The target is a DUF3304 domain-containing protein from Gammaproteobacteria. Its binding site is a set of largely hydrophobic strands, bordered by loops and a helical stretch.

Target sequence: LIQERHGGASIVVHSVIDRPISYVYVNGNMGGNTFAFDGLNSGGSSAGPYRIEGDTVKIEWELDMTEEQEKSGFQFEKHTITLPMPKREKGQDNFYVLFLPDNQVMVRWVGWGIPGMKDVIDTYRTEK

Starting nanobody (VHH): QVQLVESGGGLVQAGGSLRLSCAASRYTSRFAVLAWFRRAPGKEREFVAAIDHSGDSTYYADSVKGRFTISRDHAKNTVSLQMNSLRPEDTAVYYCAILLVFSDPYSEKYYGYWGQGTRVTVSA

Computed backbone of the complex, before any changes:
């Protein structure tokens, strides 16, 4: 019998979507928010520690709008997705959530001192 | 809408080779892990191969190890699957997809942005 022992975790929120995100919840825990992606800054706000456990993870979020987007007729949008829980390895105390186009979400457990999703996020720096 | 587009499928005799390509605008070269899956007639979609964004980590189903090679071309923003020593049981529609839930790379439930597929037929 193998036991996995994990402490609490921080939720780290990134986005490459050109809309602000007002709130993020991960299994009901408040995870933070982001400004609209501007080609450079993808966010990185964090919250925690939380116990993030189970076979699945529910991500809830609200897309906000910039002043210009509001003038263009954008509305607040509430979204939810339930994903399989990624496997958490020893030392991985950060749960990264990256918001992607078409209401998709990328999730990953990340250890201290290891680049989170920087490799993925950096590929968006030259395109907006 | 983001979509991956597979190409390179066709009809080939057993023992032959094909090279599949997966292209998207710029998203393919931007994601950490891209994979090929296949669906044979009457069967569930199954994992074939995966590669991380750097090309340093590759993963293969046991049934294709030694015969298939996944590779990444950053300049062309493509991922390729070189299929050698093809067998009739390799006949399938081949799909590419991007890992969204970073766990083991073998299960389709962890992937999204699925392409529409390219058909490979291997005749005896």
């Amino acid at each position: 019998l193998i036991q996995e022992r994990h402490g609490g975790a921080s939720i780290v929120v990134h986005s490459v979507i050109d809309r602000p995100i007002s709130y993020v919840y991960v299994n009901g825990n408040m995870g933070g928010n982001t400004f609209a992606f501007d080609g450079l800054n993808s966010g990185g706000s964090s919250a925690g520690p939380y116990r993030i456990e189970g076979d699945t993870v529910k991500i809830e979020w609200e897309l906000d709008m910039t002043e210009e987007q509001e003038k263009s007729g954008f509305q607040f949008e509430k979204h939810t997705i339930t994903l399989p829980m990624p496997k958490r390895e020893k030392g991985q105390d950060n749960f990264y959530v990256l918001f992607l186009p078409d209401n998709q979400v990328m999730v990953r457990w990340v250890g201290w001192g290891i680049p989170g999703m920087k490799d993925v996020i950096d590929t968006y720096r030259t395109e907006k | 809408q983001v979509q991956l587009v597979e190409s390179g499928g066709g009809l080939v005799q057993a023992g032959g080779s094909l090279r599949l390509s997966c292209a998207a605008s710029r998203y393919t070269s931007r994601f950490a892990v891209l994979a090929w899956f296949r669906r044979a007639p009457g069967k569930e979609r199954e994992f074939v191969a995966a590669i991380d964004h750097s090309g340093d980590s590759t993963y293969y189903a046991d049934s294709v190890k030694g015969r298939f090679t996944i590779s990444r071309d950053h300049a062309k923003n493509t991922v390729s699957l070189q299929m050698n020593s093809l067998r009739p049981e390799d006949t399938a529609v081949y799909y590419c997809a991007i890992l969204l839930v970073f766990s083991d790379p073998y299960s389709e439930k962890y992937y999204g942005y699925w392409g529409q597929g390219t058909r490979v037929t291997v005749s005896a």

All structures and binding effects here are computed, not measured. Numbering runs sequentially along each chain, without an antibody scheme.

The binder's CDR3 loop lies against the site, with Leu100 and Phe102 hydrogen bonding to target Val107, backbone to backbone. Each round changes the template, the best design so far, beginning with the starting nanobody. Changed residues are always the binder's.

## Round 1

Arg30Lys with Val101Lys is expected to weaken binding greatly. In the template, Arg30 in CDR1 forms a salt bridge with target Glu127, and Val101 nestles among target Leu83, Pro84, Pro86 and Val107. The variant has no reliable placement, possibly because that greasy patch cannot accommodate a charge.

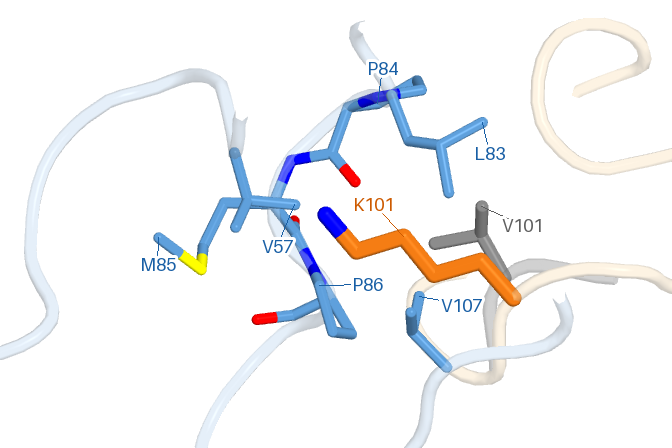
Val101Lys overlaid on the template's pose near target Leu83, Pro84 and Val107, with the old side chain gray, the new orange and target residues blue. Only one of the repeated predictions is pictured each time, with dashes for its possible hydrogen bonds; the text counts only contacts that most of the models share.

## Round 2

The Arg30Thr, Phe102Tyr variant is predicted to bind far worse. Phe102 rests against target Met106 and Arg108, where an added hydroxyl may fit poorly. The new pose is uncertain, and neither change can be blamed alone.

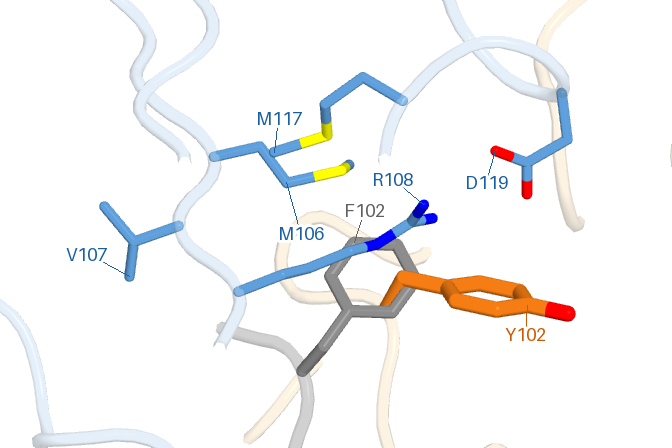
Phe102Tyr beside target Met106, Val107 and Arg108.

## Round 3

With Arg30Ser and Val33Asp, predicted affinity rises sharply. Ser30 gives up arginine's contacts with target Thr123 and Glu127, so these appear dispensable, while position 33 has no lasting contact before or after. Elsewhere, binder His53 gains a hydrogen bond to target Asp119, and the backbone of binder Phe102 replaces Ser103 in bonding to target Lys87. The CDR1 changes may therefore act indirectly, by reseating the binder. Both enter the template.

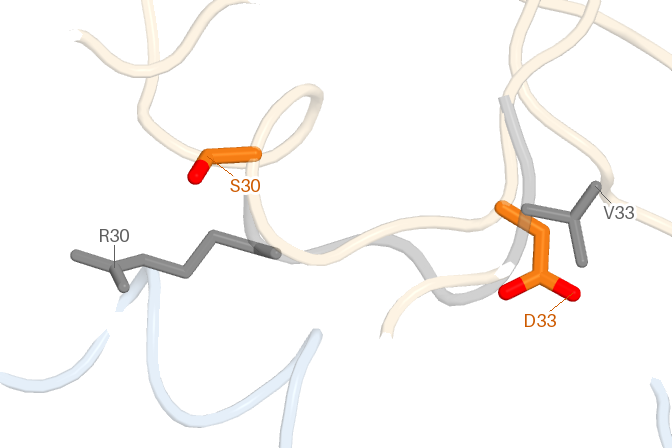
Arg30Ser and Val33Asp, with the old binder overlaid on the new pose.

## Round 4

My read on Val101Ile with Tyr113Asn: a large predicted loss in affinity. Tyr113 in CDR3 lies against target Leu100 and Gln104 and hydrogen bonds to the backbone of target Pro101. No dependable pose emerges, but asparagine may be too short for that job, and isoleucine may crowd valine's niche.

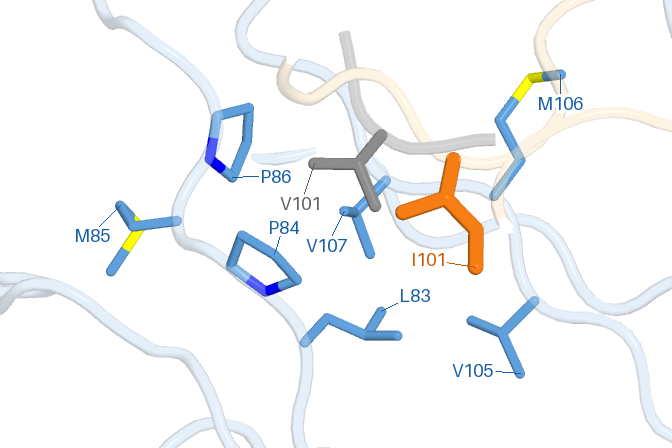
Val101Ile among target Leu83, Pro84, Pro86 and Val107.

## Round 5

Phe102Ser with Ser103Ala is predicted to leave the binder holding much less tightly. Ser102 keeps the backbone bonds to target Lys87 and Val107 but loses target Met106. Ala103 loses serine's contact with target Pro86 and only grazes Lys87. Backbone pairing apparently needs support from side-chain packing.

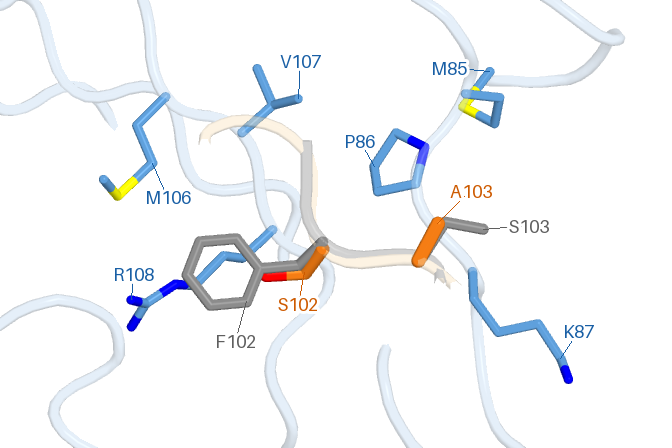
Phe102Ser and Ser103Ala near target Pro86, Lys87, Met106 and Arg108.

## Round 6

Val101Thr with Phe102Leu is expected to weaken binding severely. Threonine brings a hydroxyl to valine's nonpolar patch, and leucine removes the flat ring from target Met106 and Arg108. Either could hurt, though the variant cannot be placed with confidence.

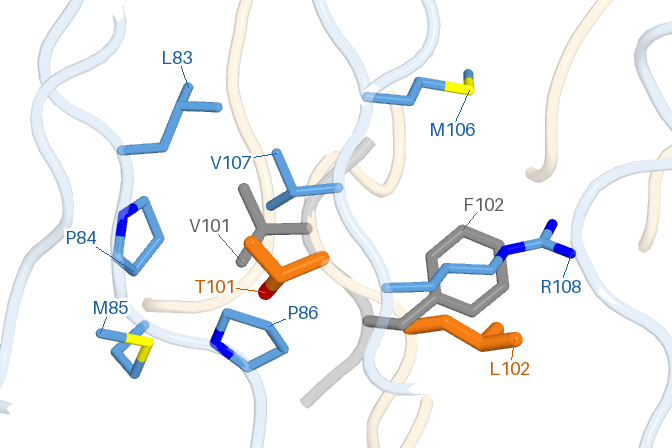
Val101Thr and Phe102Leu near target Leu83, Pro86, Met106 and Arg108.

## Round 7

The Leu100Lys, Tyr113Lys variant binds far worse in the prediction and has no settled pose. Binder Leu100 normally leans on target Gln104 and Met106, and Tyr113 shares Gln104. Two flexible, charged side chains are probably poor substitutes on this partly hydrophobic surface.

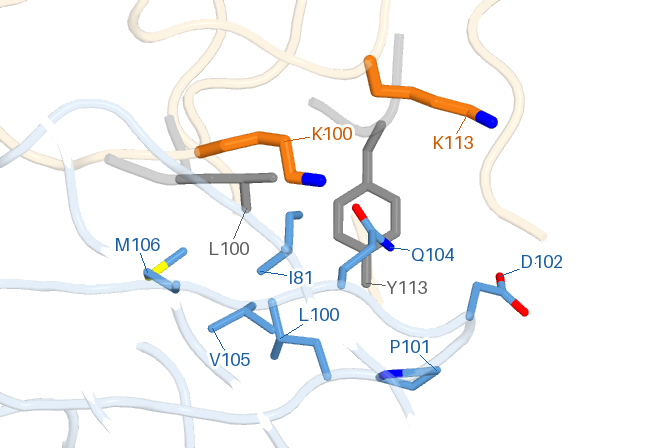
Leu100Lys and Tyr113Lys beside target Leu100, Pro101, Gln104 and Met106.

## Round 8

With Phe31His and Ser103Asn, computed affinity stays about where it was. In CDR1, His31 keeps contact with target Thr123 but loses Asp119. Asn103 retains target Pro86, adds Lys87 and hydrogen bonds to the Met85 backbone. Gains and losses may cancel, and the template stays unchanged.

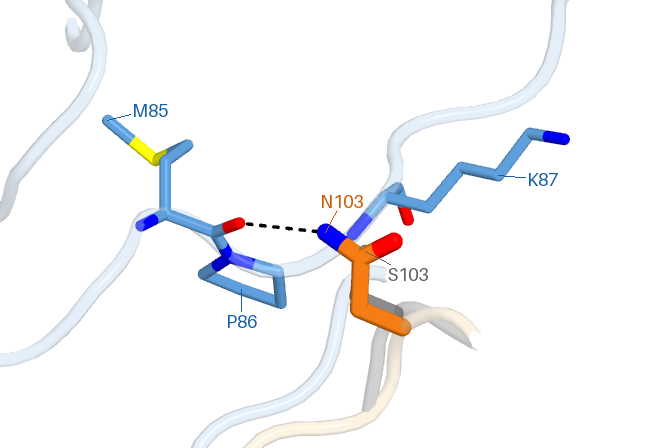
Ser103Asn beside target Met85, Pro86 and Lys87.

## Round 9

For Phe102Tyr with Ser103Asp, the prediction is a large loss in affinity. Tyr102 keeps the ring's packing and adds a hydrogen bond to target Arg108, but its backbone bond to target Lys87 disappears. Asp103 bonds to the Lys87 backbone instead. The new bonds may be a poor trade for backbone pairing.

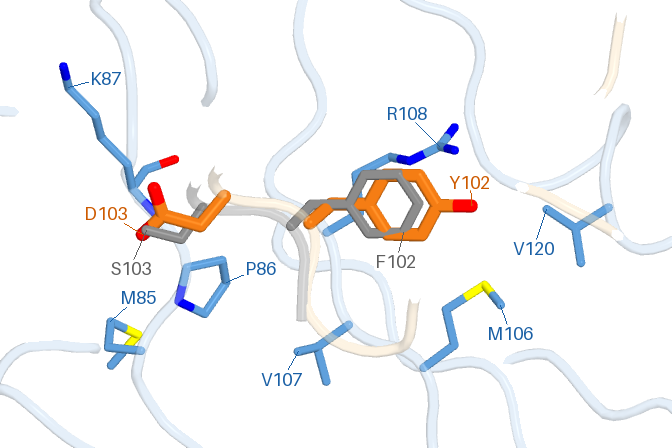
Phe102Tyr and Ser103Asp near target Lys87, Met106 and Arg108.

## Round 10

As modelled, Phe102Tyr with Ser103Glu leaves the binder attached far less tightly. Small Ser103 sits against target Pro86, where a long, charged glutamate may be awkward. Without a trustworthy pose, neither that idea nor the tyrosine's role can be checked.

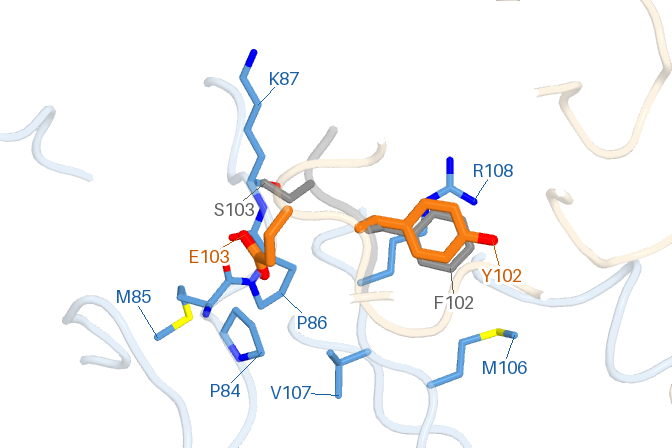
Phe102Tyr and Ser103Glu overlaid on the template's pose near target Pro86, Lys87 and Arg108.

## Round 11

Ser57Arg with Gly112Met is expected to weaken binding greatly. Neither Ser57 in CDR2 nor Gly112 in CDR3 touches the target consistently, and the variant's placement is unclear, so contacts do not explain this. CDR3 may need glycine's flexibility.

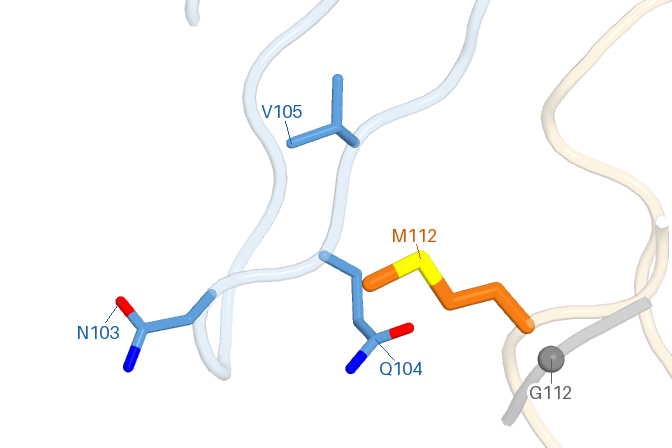
Gly112Met overlaid on the template's pose near target Asn103, Gln104 and Val105.

## Round 12

The His53Trp, Phe102Tyr variant is computed to bind far worse, with no dependable pose. Bulky tryptophan may disrupt the hydrogen bond from His53 in CDR2 to target Asp119. Tyr102 has now fared badly with four different partners, which casts suspicion on it without isolating it.

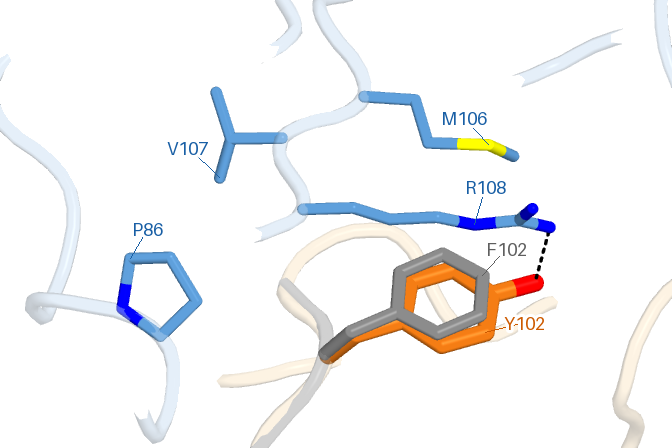
Phe102Tyr among target Pro86, Met106, Val107 and Arg108.

## Round 13

With Ser103Asn and Tyr113Asn, predicted affinity falls steeply. Asn103 again bonds to the backbone of target Met85. Asn113 loses target Leu100 and Pro101 and only brushes Gln104, which binder Leu100 also releases. Since Asn103 appears tolerated in round 8, the missing tyrosine is the likelier cause.

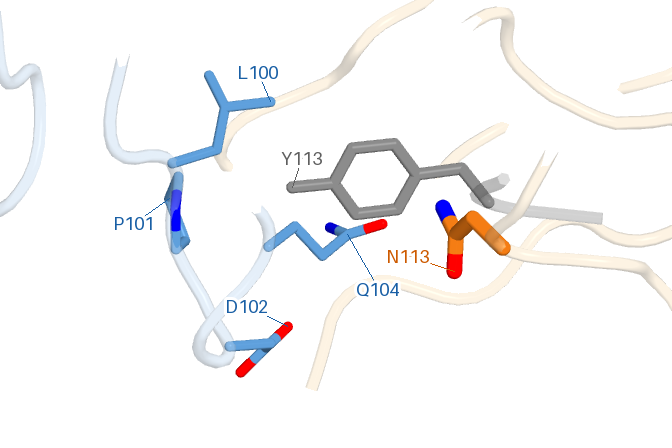
Tyr113Asn beside target Leu100, Pro101 and Gln104.

## Round 14

My read on His53Glu with Leu100Ile: a predicted loss in affinity. Glu53 replaces a hydrogen bond to target Asp119 with a nearby negative charge, which likely repels it. Ile100 keeps target Met106 and the Val107 backbone bond but loses Gln104.

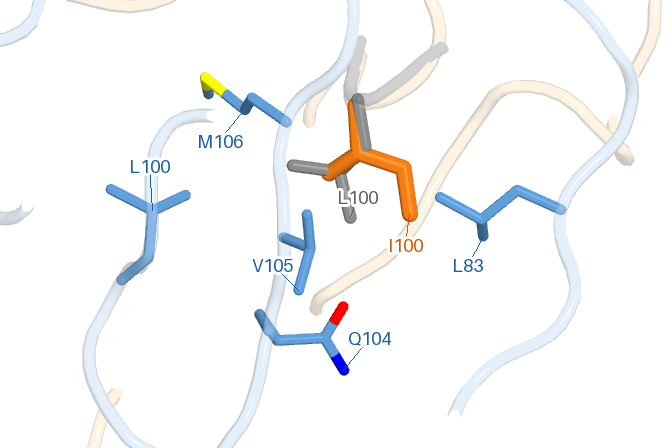
Leu100Ile near target Gln104, Val105 and Met106.

## Round 15

Phe102Gly with Tyr113Val is predicted to leave the binder holding much less tightly. The changes strip one ring from target Met106 and Arg108 and another from target Leu100 and Gln104. Lost packing is a plausible cause, although the new pose is unresolved.

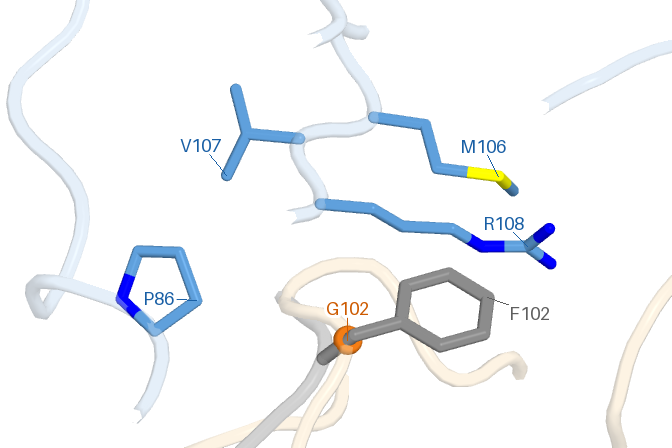
Phe102Gly beside target Pro86, Met106 and Arg108.

## Round 16

Leu99Gly with Phe102Leu is expected to weaken binding severely, and gives no reliable complex. Leu99 only skims target Met106, but glycine could loosen CDR3 just as the loop loses its ring against Met106 and Arg108.

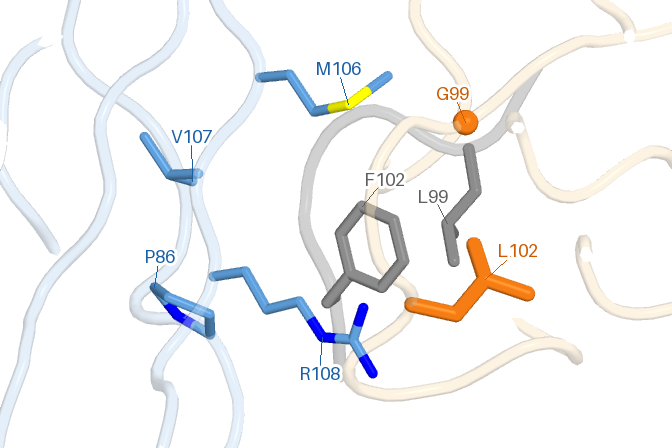
Leu99Gly and Phe102Leu overlaid on the template's pose near target Met106 and Arg108.

## Round 17

The Val101Tyr, Phe102Val variant is predicted to bind far worse. Its placement is uncertain, but tyrosine may overfill the niche by target Leu83 and Pro86, while valine may be too small to span target Met106 and Arg108.

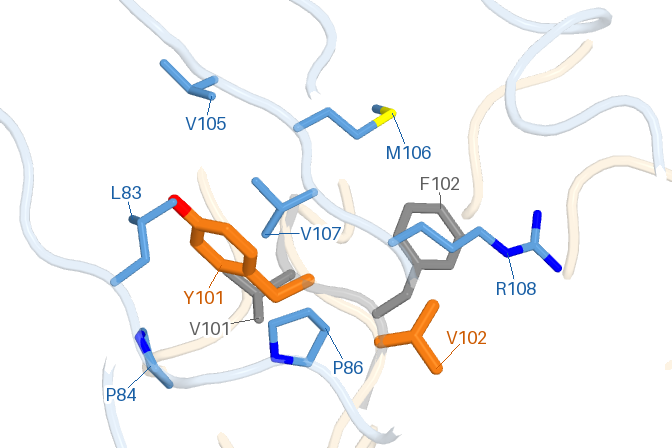
Val101Tyr and Phe102Val overlaid on the template's pose near target Leu83, Pro86, Met106 and Arg108.

## Round 18

With Thr28Ile and Tyr106Arg, predicted affinity rises. In CDR1, Ile28 gives up threonine's contact with target Tyr124 and just reaches target Leu100. Binder position 106 makes no persistent contact either way. Binder Phe31 leaves target Thr123 and gains Leu98, Leu100 and Val120, while binder Leu100 loses its packing against target Gln104 and Met106. Better hydrophobic burial of Phe31 may explain the gain, though neither change can claim it alone. Both enter the template.

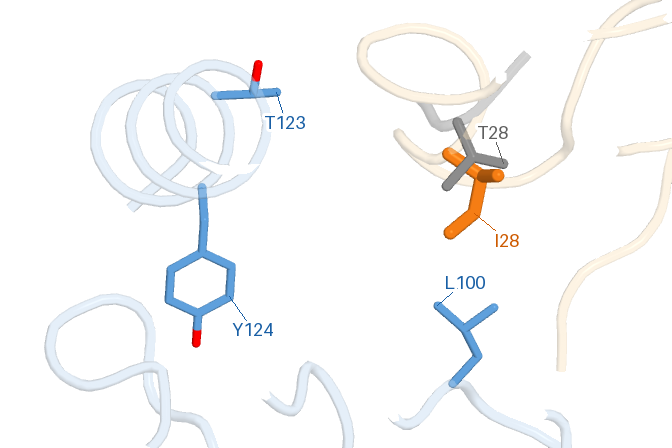
Thr28Ile near target Leu100, Thr123 and Tyr124.

## The resulting design

The best design overall carries Thr28Ile, Arg30Ser, Val33Asp and Tyr106Arg. It has a confidently modelled interface and is predicted to bind far better than the start.

Final sequence: QVQLVESGGGLVQAGGSLRLSCAASRYISSFADLAWFRRAPGKEREFVAAIDHSGDSTYYADSVKGRFTISRDHAKNTVSLQMNSLRPEDTAVYYCAILLVFSDPRSEKYYGYWGQGTRVTVSA

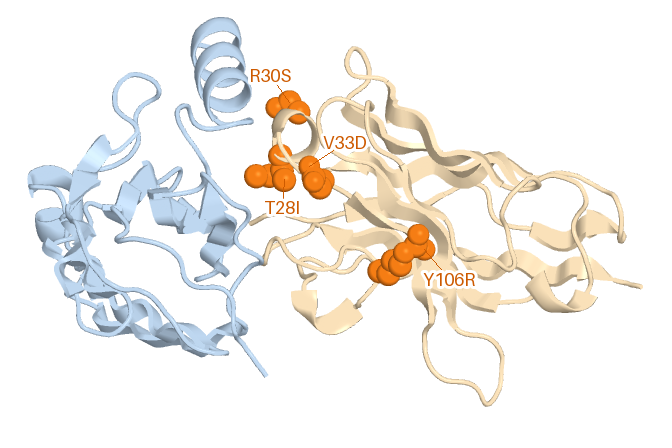
The whole final complex, with the target pale blue, the binder pale orange and side chains that differ from the start as orange spheres.

The predictions favor a CDR3 whose backbone pairs with target Val107 and Lys87 through binder Leu100 and Phe102. Around that pairing, they favor a small, nonpolar valine at binder position 101, phenylalanine at 102 against target Met106 and Arg108, and tyrosine at 113 for both packing and a hydrogen bond. In CDR1, they favor Phe31 seated on target Leu98, Leu100, Met106 and Val120.

Because the changes come in pairs, single-position preferences remain inferences. The predictions argue against lysine at binder positions 100, 101 or 113, extra bulk or polarity at 101, replacing the residues at 102 or 113, and an acid facing target Asp119. They favor keeping this core intact and varying the loop positions around it.